The target is the antitoxin PezA from Lachnospiraceae, or possibly one domain of it.

Target sequence: MSEGKKIREVRIALKLTLEEFGSKVGVTKAAMSNIEKGNRNVTEQMRKAICREFNVNYDWLMYGDGEMFSDLPQTFLDELCRQHNMDDFDRQLIEFYLTLDAGCREALKKHIRETLSHKKDSPQ

Starting nanobody, numbered sequentially along the chain: EVKLVESGGGLVQPGGSLRLSCAASGSISRFELMGWYRQTPGKQRDLVADILRSGRILYGDSVKGRFTISRDNTKNTVYLQMNSLKPEDTAVYYCYGYTSSDVKYWGQGTQVTVSS

Predicted complex (target, then binder):
């Protein structure tokens, strides 16, 4: 599925007109129509704006991987990180973990539990 | 003009199941999205489930894992299978459709009551 068609599916799922959707991401109705039709390329800035404004999963939009919408709103993650004094790397780790499939998460948890269950990770 | 008619509502005990149907008077292929909303008195309508033309399905958080939306294009009907019903699921359930021309169609609603 083309990226333009994916963006159209996002707009339809949100039940927004071209004008309403475009206004939220800073483009005209005509620009949105051309993007959806594939007559205009989707820039990285546009992808990030869509993901931020509508909580769209970037990997889904770009590659078709995972769910259309993220489980956590981007503004929620920003607030959570600010409340807990987390830096950009902390944020990236949270986003990374949330983007893993269930099998990958279980494998990672298993490995971490095995490592943490030892009182020493290396000889003193 | 397309009409949407819900059926299958009723009274059921907690833990029970119901299947709602939404029959369209015309082809449902004209809809980019069809789905279900529900409303309790004094509250706004809440999303229950969407099914997109592509077959992609989206559920509201409170019903995920318990409800299943499906469609039958040959019967022009969308279904909502509701399992493990809770008193909190008591509401009027509305079928709706959304077209490529941004027109929304709503059914009349069907009452679902979950009570012991």
């Amino acid at each position: 599925m083309s990226e333009g068609k994916k963006i159209r599916e996002v707009r339809i799922a949100l039940k927004l007109t071209l004008e309403e959707f475009g206004s939220k991401v800073g483009v005209t109705k005509a620009a949105m129509s051309n993007i959806e039709k594939g007559n205009r390329n989707v820039t990285e800035q546009m992808r990030k704006a869509i993901c931020r404004e509508f909580n769209v999963n970037y990997d889904w939009l770009m590659y078709g991987d995972g769910e259309m919408f993220s489980d956590l709103p981007q503004t929620f993650l920003d607030e959570l990180c600010r409340q807990h004094n987390m830096d950009d790397f902390d944020r990236q780790l949270i986003e990374f973990y949330l983007t893993l499939d269930a099998g990958c998460r279980e494998a990672l948890k298993k490995h971490i539990r095995e490592t943490l269950s030892h009182k020493k990770d290396s000889p003193q | 003009e397309v009409k949407l008619v819900e059926s299958g509502g009723g009274l059921v005990q907690p833990g029970g199941s119901l299947r709602l149907s939404c029959a369209a008077s015309g082809s449902i292929s004209r809809f980019e999205l069809m789905g279900w909303y529900r409303q309790t008195p004094g509250k706004q309508r809440d999303l229950v489930a969407d099914i997109l033309r592509s077959g992609r399905i989206l559920y509201g958080d409170s019903v995920k894992g318990r409800f299943t939306i499906s469609r039958d294009n040959t019967k022009n009907t969308v279904y909502l299978q509701m399992n493990s019903l809770k008193p909190e699921d008591t509401a009027v359930y509305y079928c709706y459709g959304y077209t490529s021309s941004d027109v929304k169609y709503w059914g009349q609603g069907t009452q679902v009551t979950v009570s012991s």

All structures and outcomes here come from comparing computed models, and none is measured.

In the first round, with L33W and Y98A, the binder's predicted hold on the target loosens sharply. In the starting design, our first incumbent, Leu33 in CDR1 and Tyr98 in CDR3 both rest against the target's Ile12 and Lys15, and Tyr98 also hydrogen-bonds to the backbone of target Leu16. The variant cannot be placed reliably. Tryptophan may crowd the patch while alanine leaves it uncovered.

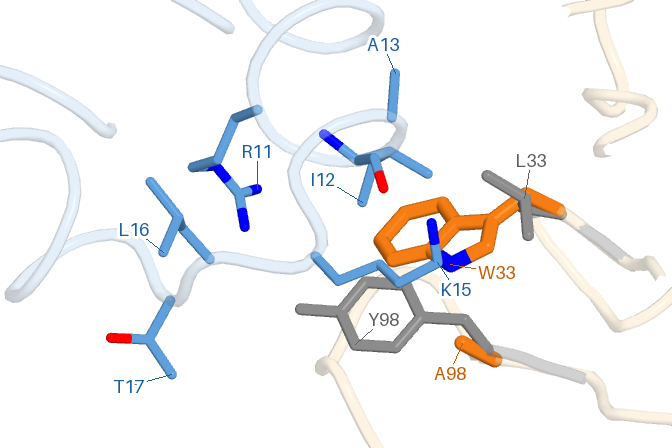
L33W and Y98A are overlaid on the earlier pose near target Ile12, Lys15 and Leu16, with old side chains gray, new ones orange and target residues blue. Dashes in these pictures mark polar contacts in a single prediction; the text follows the consensus of the predictions, so the two can differ.

For the D50T and L52V variant, the computed result is a large loss relative to the incumbent. In CDR2, Asp50 forms a salt bridge with the target's Lys15, and Leu52 touches its Glu9. Threonine removes the charge, valine shortens the reach, and no dependable pose remains. Either substitution could be responsible.

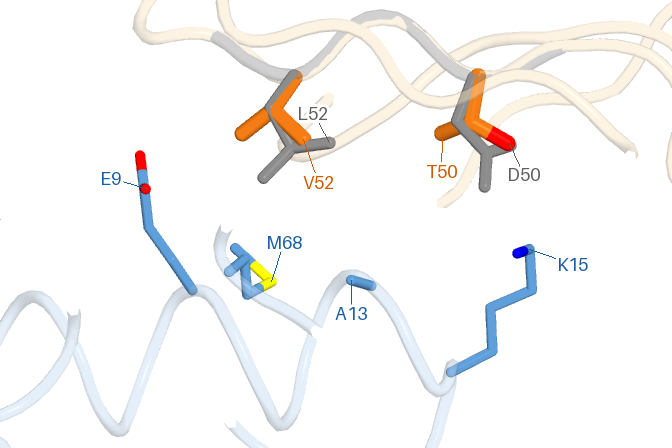
D50T and L52V are overlaid on the earlier pose beside target Glu9 and Lys15.

Modeling suggests that, upon L33F alone, the binder loses much of its affinity. Leucine's contacts with target Ile12 and Lys15 give way to an uncertain placement. Phenylalanine is also hydrophobic, so this position probably demands a particular size and shape.

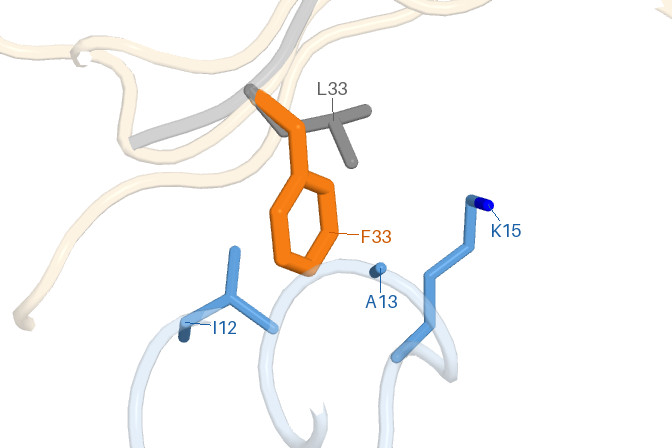
L33F is overlaid on the earlier pose near target Ile12, Ala13 and Lys15.

In the E32T and D50P mutant, predicted binding is greatly diminished. Glu32 in CDR1 pairs with the target's Arg8 and touches its Ile12, while Asp50 pairs with its Lys15. Both charges are removed, and proline may also distort the binder's strand. The model finds no convincing arrangement.

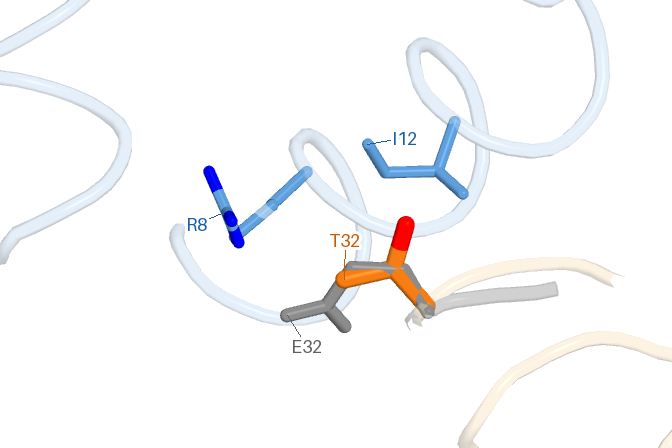
E32T is overlaid on the earlier pose beside target Arg8 and Ile12.

L52I with Y98F likely makes the binder neither tighter nor looser than the incumbent. Ile52 meets target Ile12 and Ala13 instead of Glu9. Phe98 lacks the hydroxyl and loses the hydrogen bond, but touches target Ile12, Lys15, Leu16 and Thr17.

Elsewhere, binder Asp102 gains a hydrogen bond to the backbone of target Leu18, and binder Lys104 pairs with target Glu20, while binder Arg56 loses its salt bridge to target Glu9. These shifts seem to cancel, and the starting design stays.

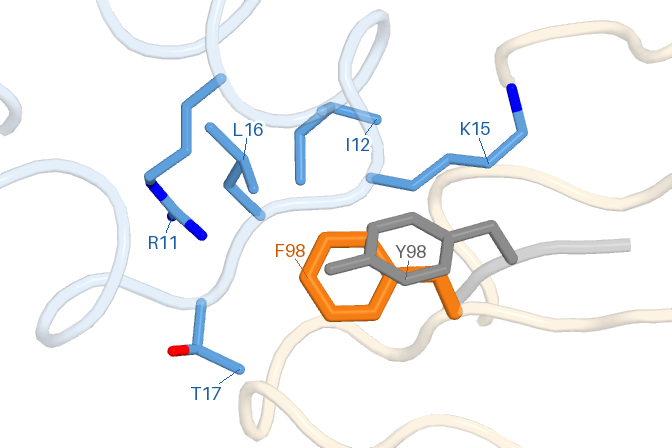
Y98F is shown with target Ile12, Lys15, Leu16 and Thr17.

With L33D and K104D, the modeled hold weakens severely. Lys104 in CDR3 only grazes the target's Lys15, whereas Leu33 lies against that residue and Ile12. The variant has no trustworthy pose. Burying a carboxylate in a hydrophobic contact is a plausible cause, though the charge reversal at 104 may contribute.

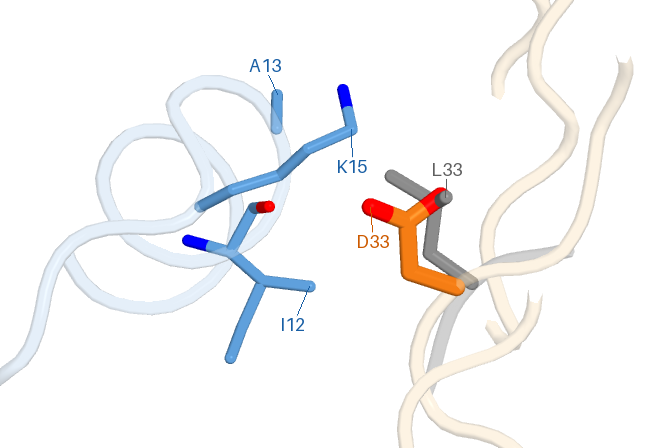
L33D is overlaid on the earlier pose near target Ile12, Ala13 and Lys15.

The Y96T and Y98H variant registers a predicted loss against the incumbent. Tyr96 in CDR3 lies against the target's Lys15, but the shorter threonine makes no lasting contact. His98 still reaches target Ile12 and Lys15, without the backbone hydrogen bond, and binder Glu32 loses its salt bridge to target Arg8. Lysine has a long hydrocarbon stem, which the two tyrosines probably cover better.

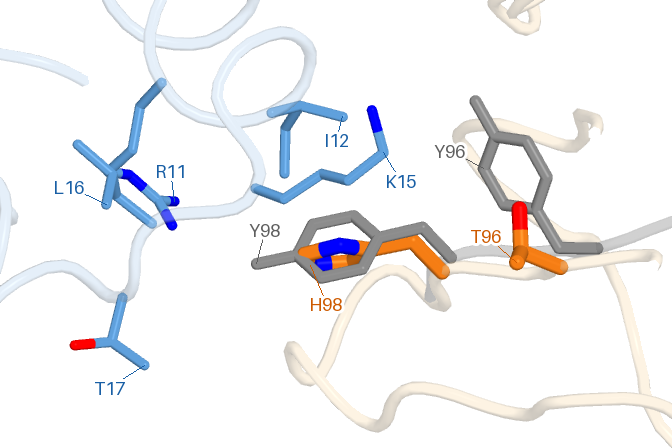
Y96T and Y98H are shown with target Ile12, Lys15 and Leu16.

Upon R30I and V103E, modeling suggests that the binder gains affinity. Neither position 30 in CDR1 nor position 103 in CDR3 touches the target consistently, before or after, so contacts do not explain the gain. Both substitutions are carried forward in the new incumbent.

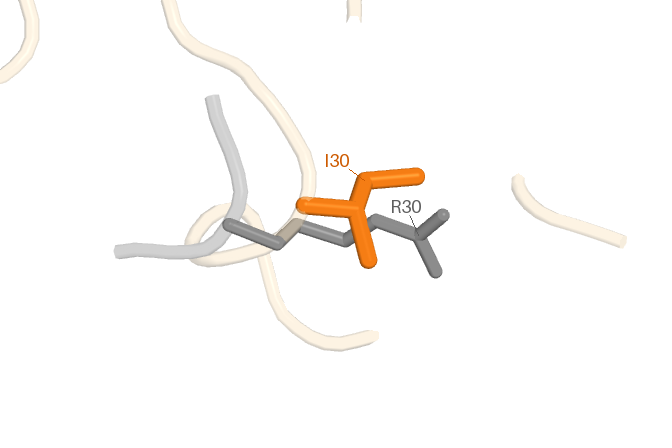
R30I is shown with no target residue close enough to be drawn.

In the D102E mutant, predicted binding is enhanced. Asp102 pairs with the target's Arg11 in the starting model, but in the incumbent it only touches target Thr17. Glutamate keeps that contact, makes the Arg11 salt bridge and hydrogen-bonds to the backbone of target Leu18. Binder Leu33 also picks up target Ala13. The extra methylene apparently lets the same charge reach both partners, and D102E is kept.

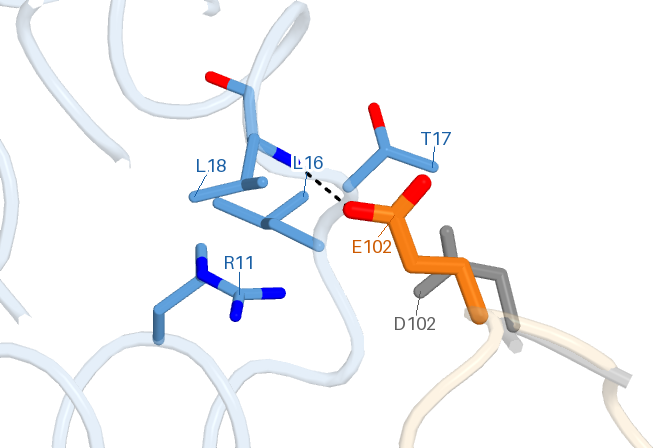
D102E is shown with target Arg11, Thr17 and Leu18.

R56W with Y98F likely makes a tighter binder than the incumbent. Arg56 in CDR2 forms a salt bridge with target Glu9 and touches target Trp60 and Met68. Tryptophan trades this for a nonpolar patch of target Ala13, Met68 and Phe69, and binder Leu52 now reaches Ala13 too. Phe98 keeps target Ile12 and Lys15 but gives up the hydrogen bond.

Broader hydrophobic contact may outweigh the lost polar bonds, although neither substitution is tested alone. Both enter the incumbent.

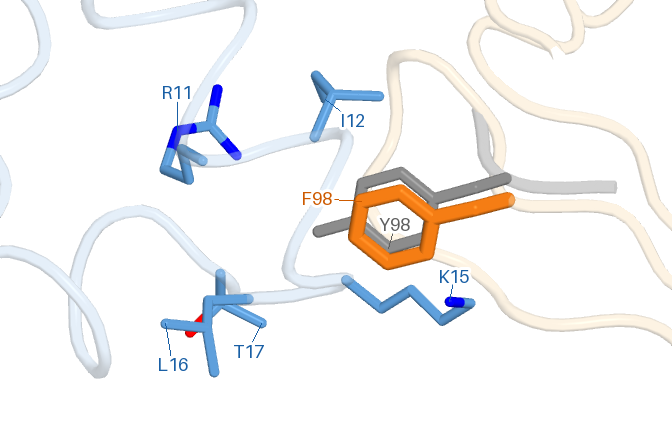
Y98F is shown with target Ile12, Lys15 and Leu16.

With L33I and Y96R, the predicted hold becomes far looser, and the binder's position is unresolved. Leu33 fits against target Ile12, Ala13 and Lys15, and isoleucine, branching nearer the backbone, may fit differently. Arginine replaces the ring beside target Lys15 with a positive charge that could repel it.

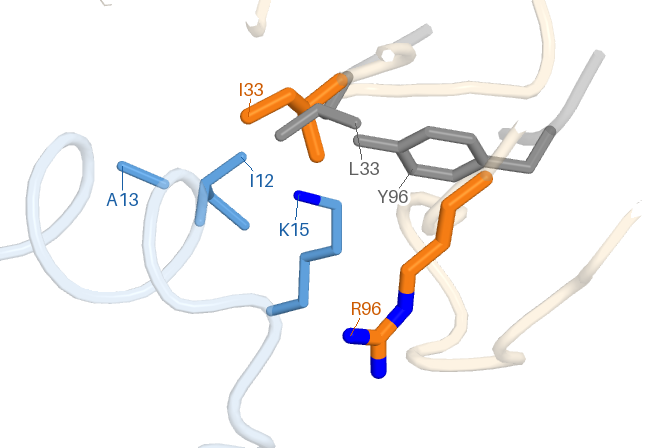
L33I and Y96R are shown with target Ile12, Ala13 and Lys15.

For Y96Q with F98Y, the computed result is a steep loss. Gln96 only brushes the target's Lys15. Tyr98 retains target Ile12 and Lys15 without recovering its old hydrogen bond, and binder Leu33 and Leu52 both lose target Ala13. Since earlier incumbents accommodate Tyr98, the missing ring at 96 is the likelier cause.

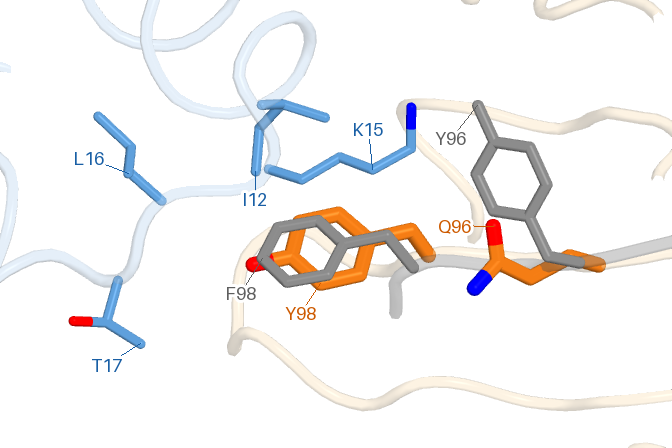
Y96Q and F98Y are shown with target Ile12 and Lys15.

Modeling suggests that D50G and Y96W cost the binder much of its affinity. Both alter partners of the target's Lys15: glycine removes the countercharge, and tryptophan enlarges the neighboring ring. No credible pose emerges, and the pairing leaves open whether tryptophan alone would fit.

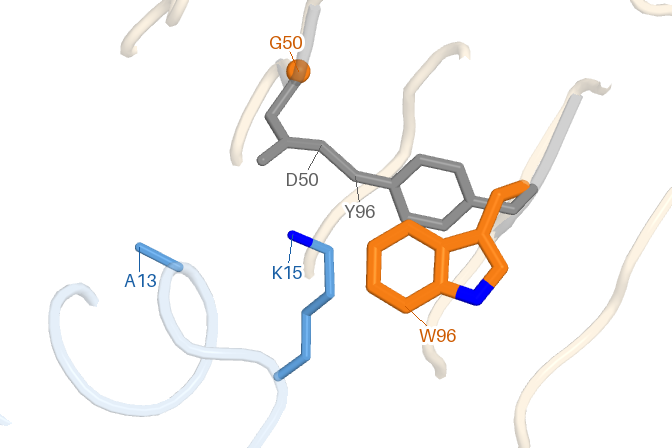
D50G and Y96W are overlaid on the earlier pose near target Ala13 and Lys15.

In the E32K and E102G mutant, predicted binding falls drastically, with no settled placement. The two glutamates pair with the target's Arg8 and Arg11, respectively. Lysine would bring a like charge toward Arg8, while glycine has no side chain to reach Arg11, Thr17 or Leu18 on the target.

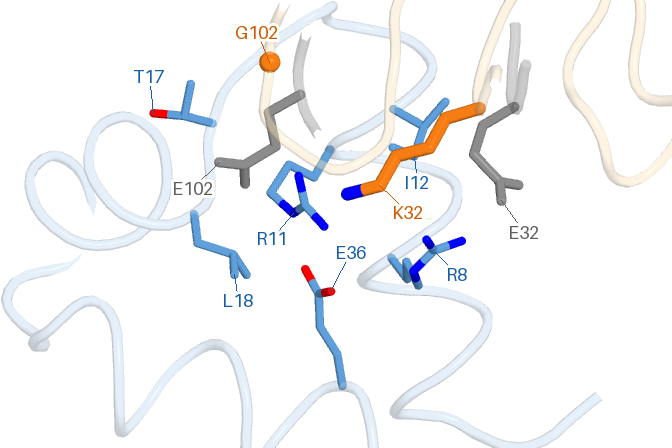
E32K and E102G are overlaid on the earlier pose near target Arg8, Arg11, Thr17 and Leu18.

E32V with F98Y likely makes a far looser binder than the incumbent. The pose changes: position 32 leaves target Arg8 and Ile12, position 98 leaves target Ile12 and Lys15, and both new side chains touch target Pro73. Valine cannot form a salt bridge, so the Glu32 charge may help to orient the binder.

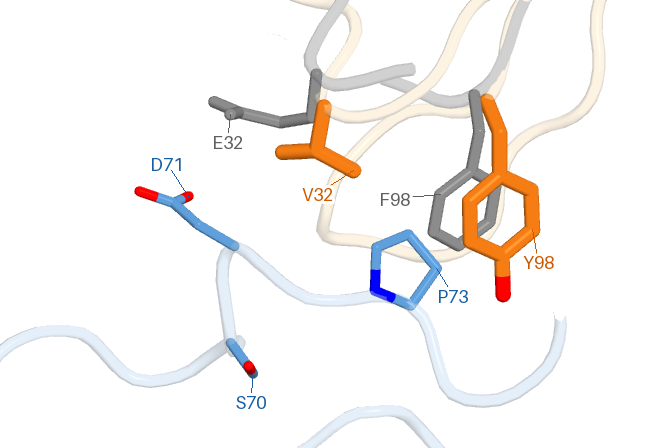
E32V and F98Y are shown near target Ser70, Asp71 and Pro73, with the old binder overlaid on the new pose.

With Y96T and F98M, the modeled hold slackens greatly. Thr96 again makes no lasting contact, and Met98 keeps only target Ile12. Binder Leu33 loses target Ala13 and Lys15, and binder Glu32 loses target Ile12. Binder Ser100 gains a backbone hydrogen bond to target Arg8, and binder Glu102 pairs with that arginine but sits near the like charge of target Glu36. Removing both rings appears to unseat the binder from Lys15.

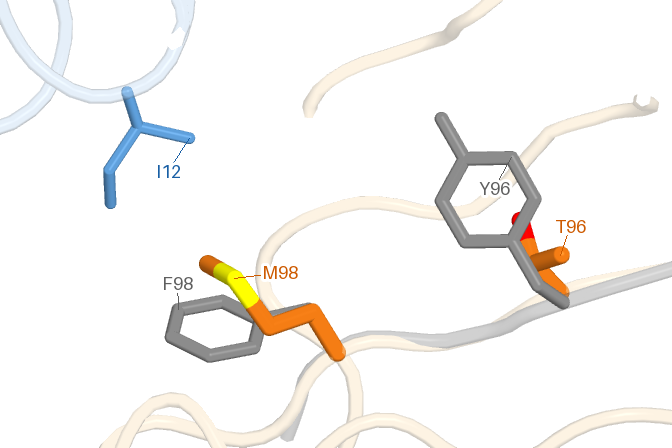
Y96T and F98M are shown near target Ile12, with the old binder overlaid on the new pose.

The best design overall carries R30I, R56W, Y98F, D102E and V103E. It is predicted to bind far better than the start, with a confidently modeled interface.

Final sequence: EVKLVESGGGLVQPGGSLRLSCAASGSISIFELMGWYRQTPGKQRDLVADILRSGWILYGDSVKGRFTISRDNTKNTVYLQMNSLKPEDTAVYYCYGFTSSEEKYWGQGTQVTVSS

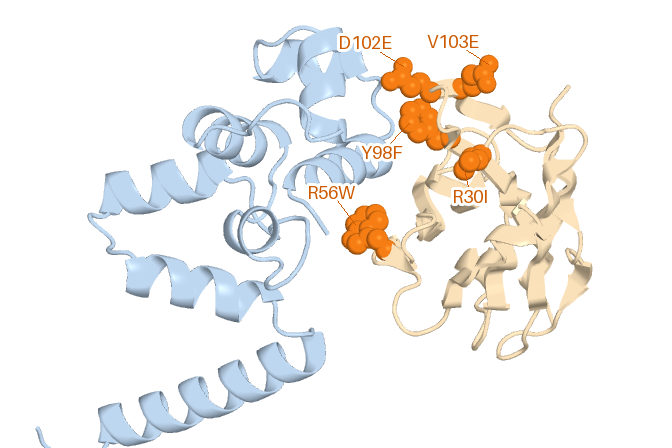
The final complex has the target in pale blue, the binder in pale orange and the side chains changed by R30I, R56W, Y98F, D102E and V103E as orange spheres.

The predictions favor a binder that covers the target's helical Ile12 and Ala13 and surrounds Lys15 in the adjoining loop. On the binder, Leu33, framework Tyr37, Tyr96 and Phe98 enclose that lysine, and Asp50 meets its charge. Position 33 favors leucine, position 96 tyrosine, and position 98 phenylalanine or tyrosine.

Around this center, the models favor binder Glu32 facing target Arg8, and the longer acid, Glu102, reaching target Arg11 and the Leu18 backbone. In CDR2, Leu52 covers target Glu9, Ile12 and Ala13, Ser54 hydrogen-bonds to Glu9, and hydrophobic Trp56 suits target Ala13, Met68 and Phe69. Binder Ile30 and Glu103 come with a predicted gain but have no evident interface role.

The predictions argue against enlarging, reshaping or charging Leu33, removing the acids at binder positions 32, 50 and 102, or replacing the rings at 96 and 98 with smaller or more flexible side chains. Apart from L33F, these warnings rest on paired substitutions, so each position's share remains an inference.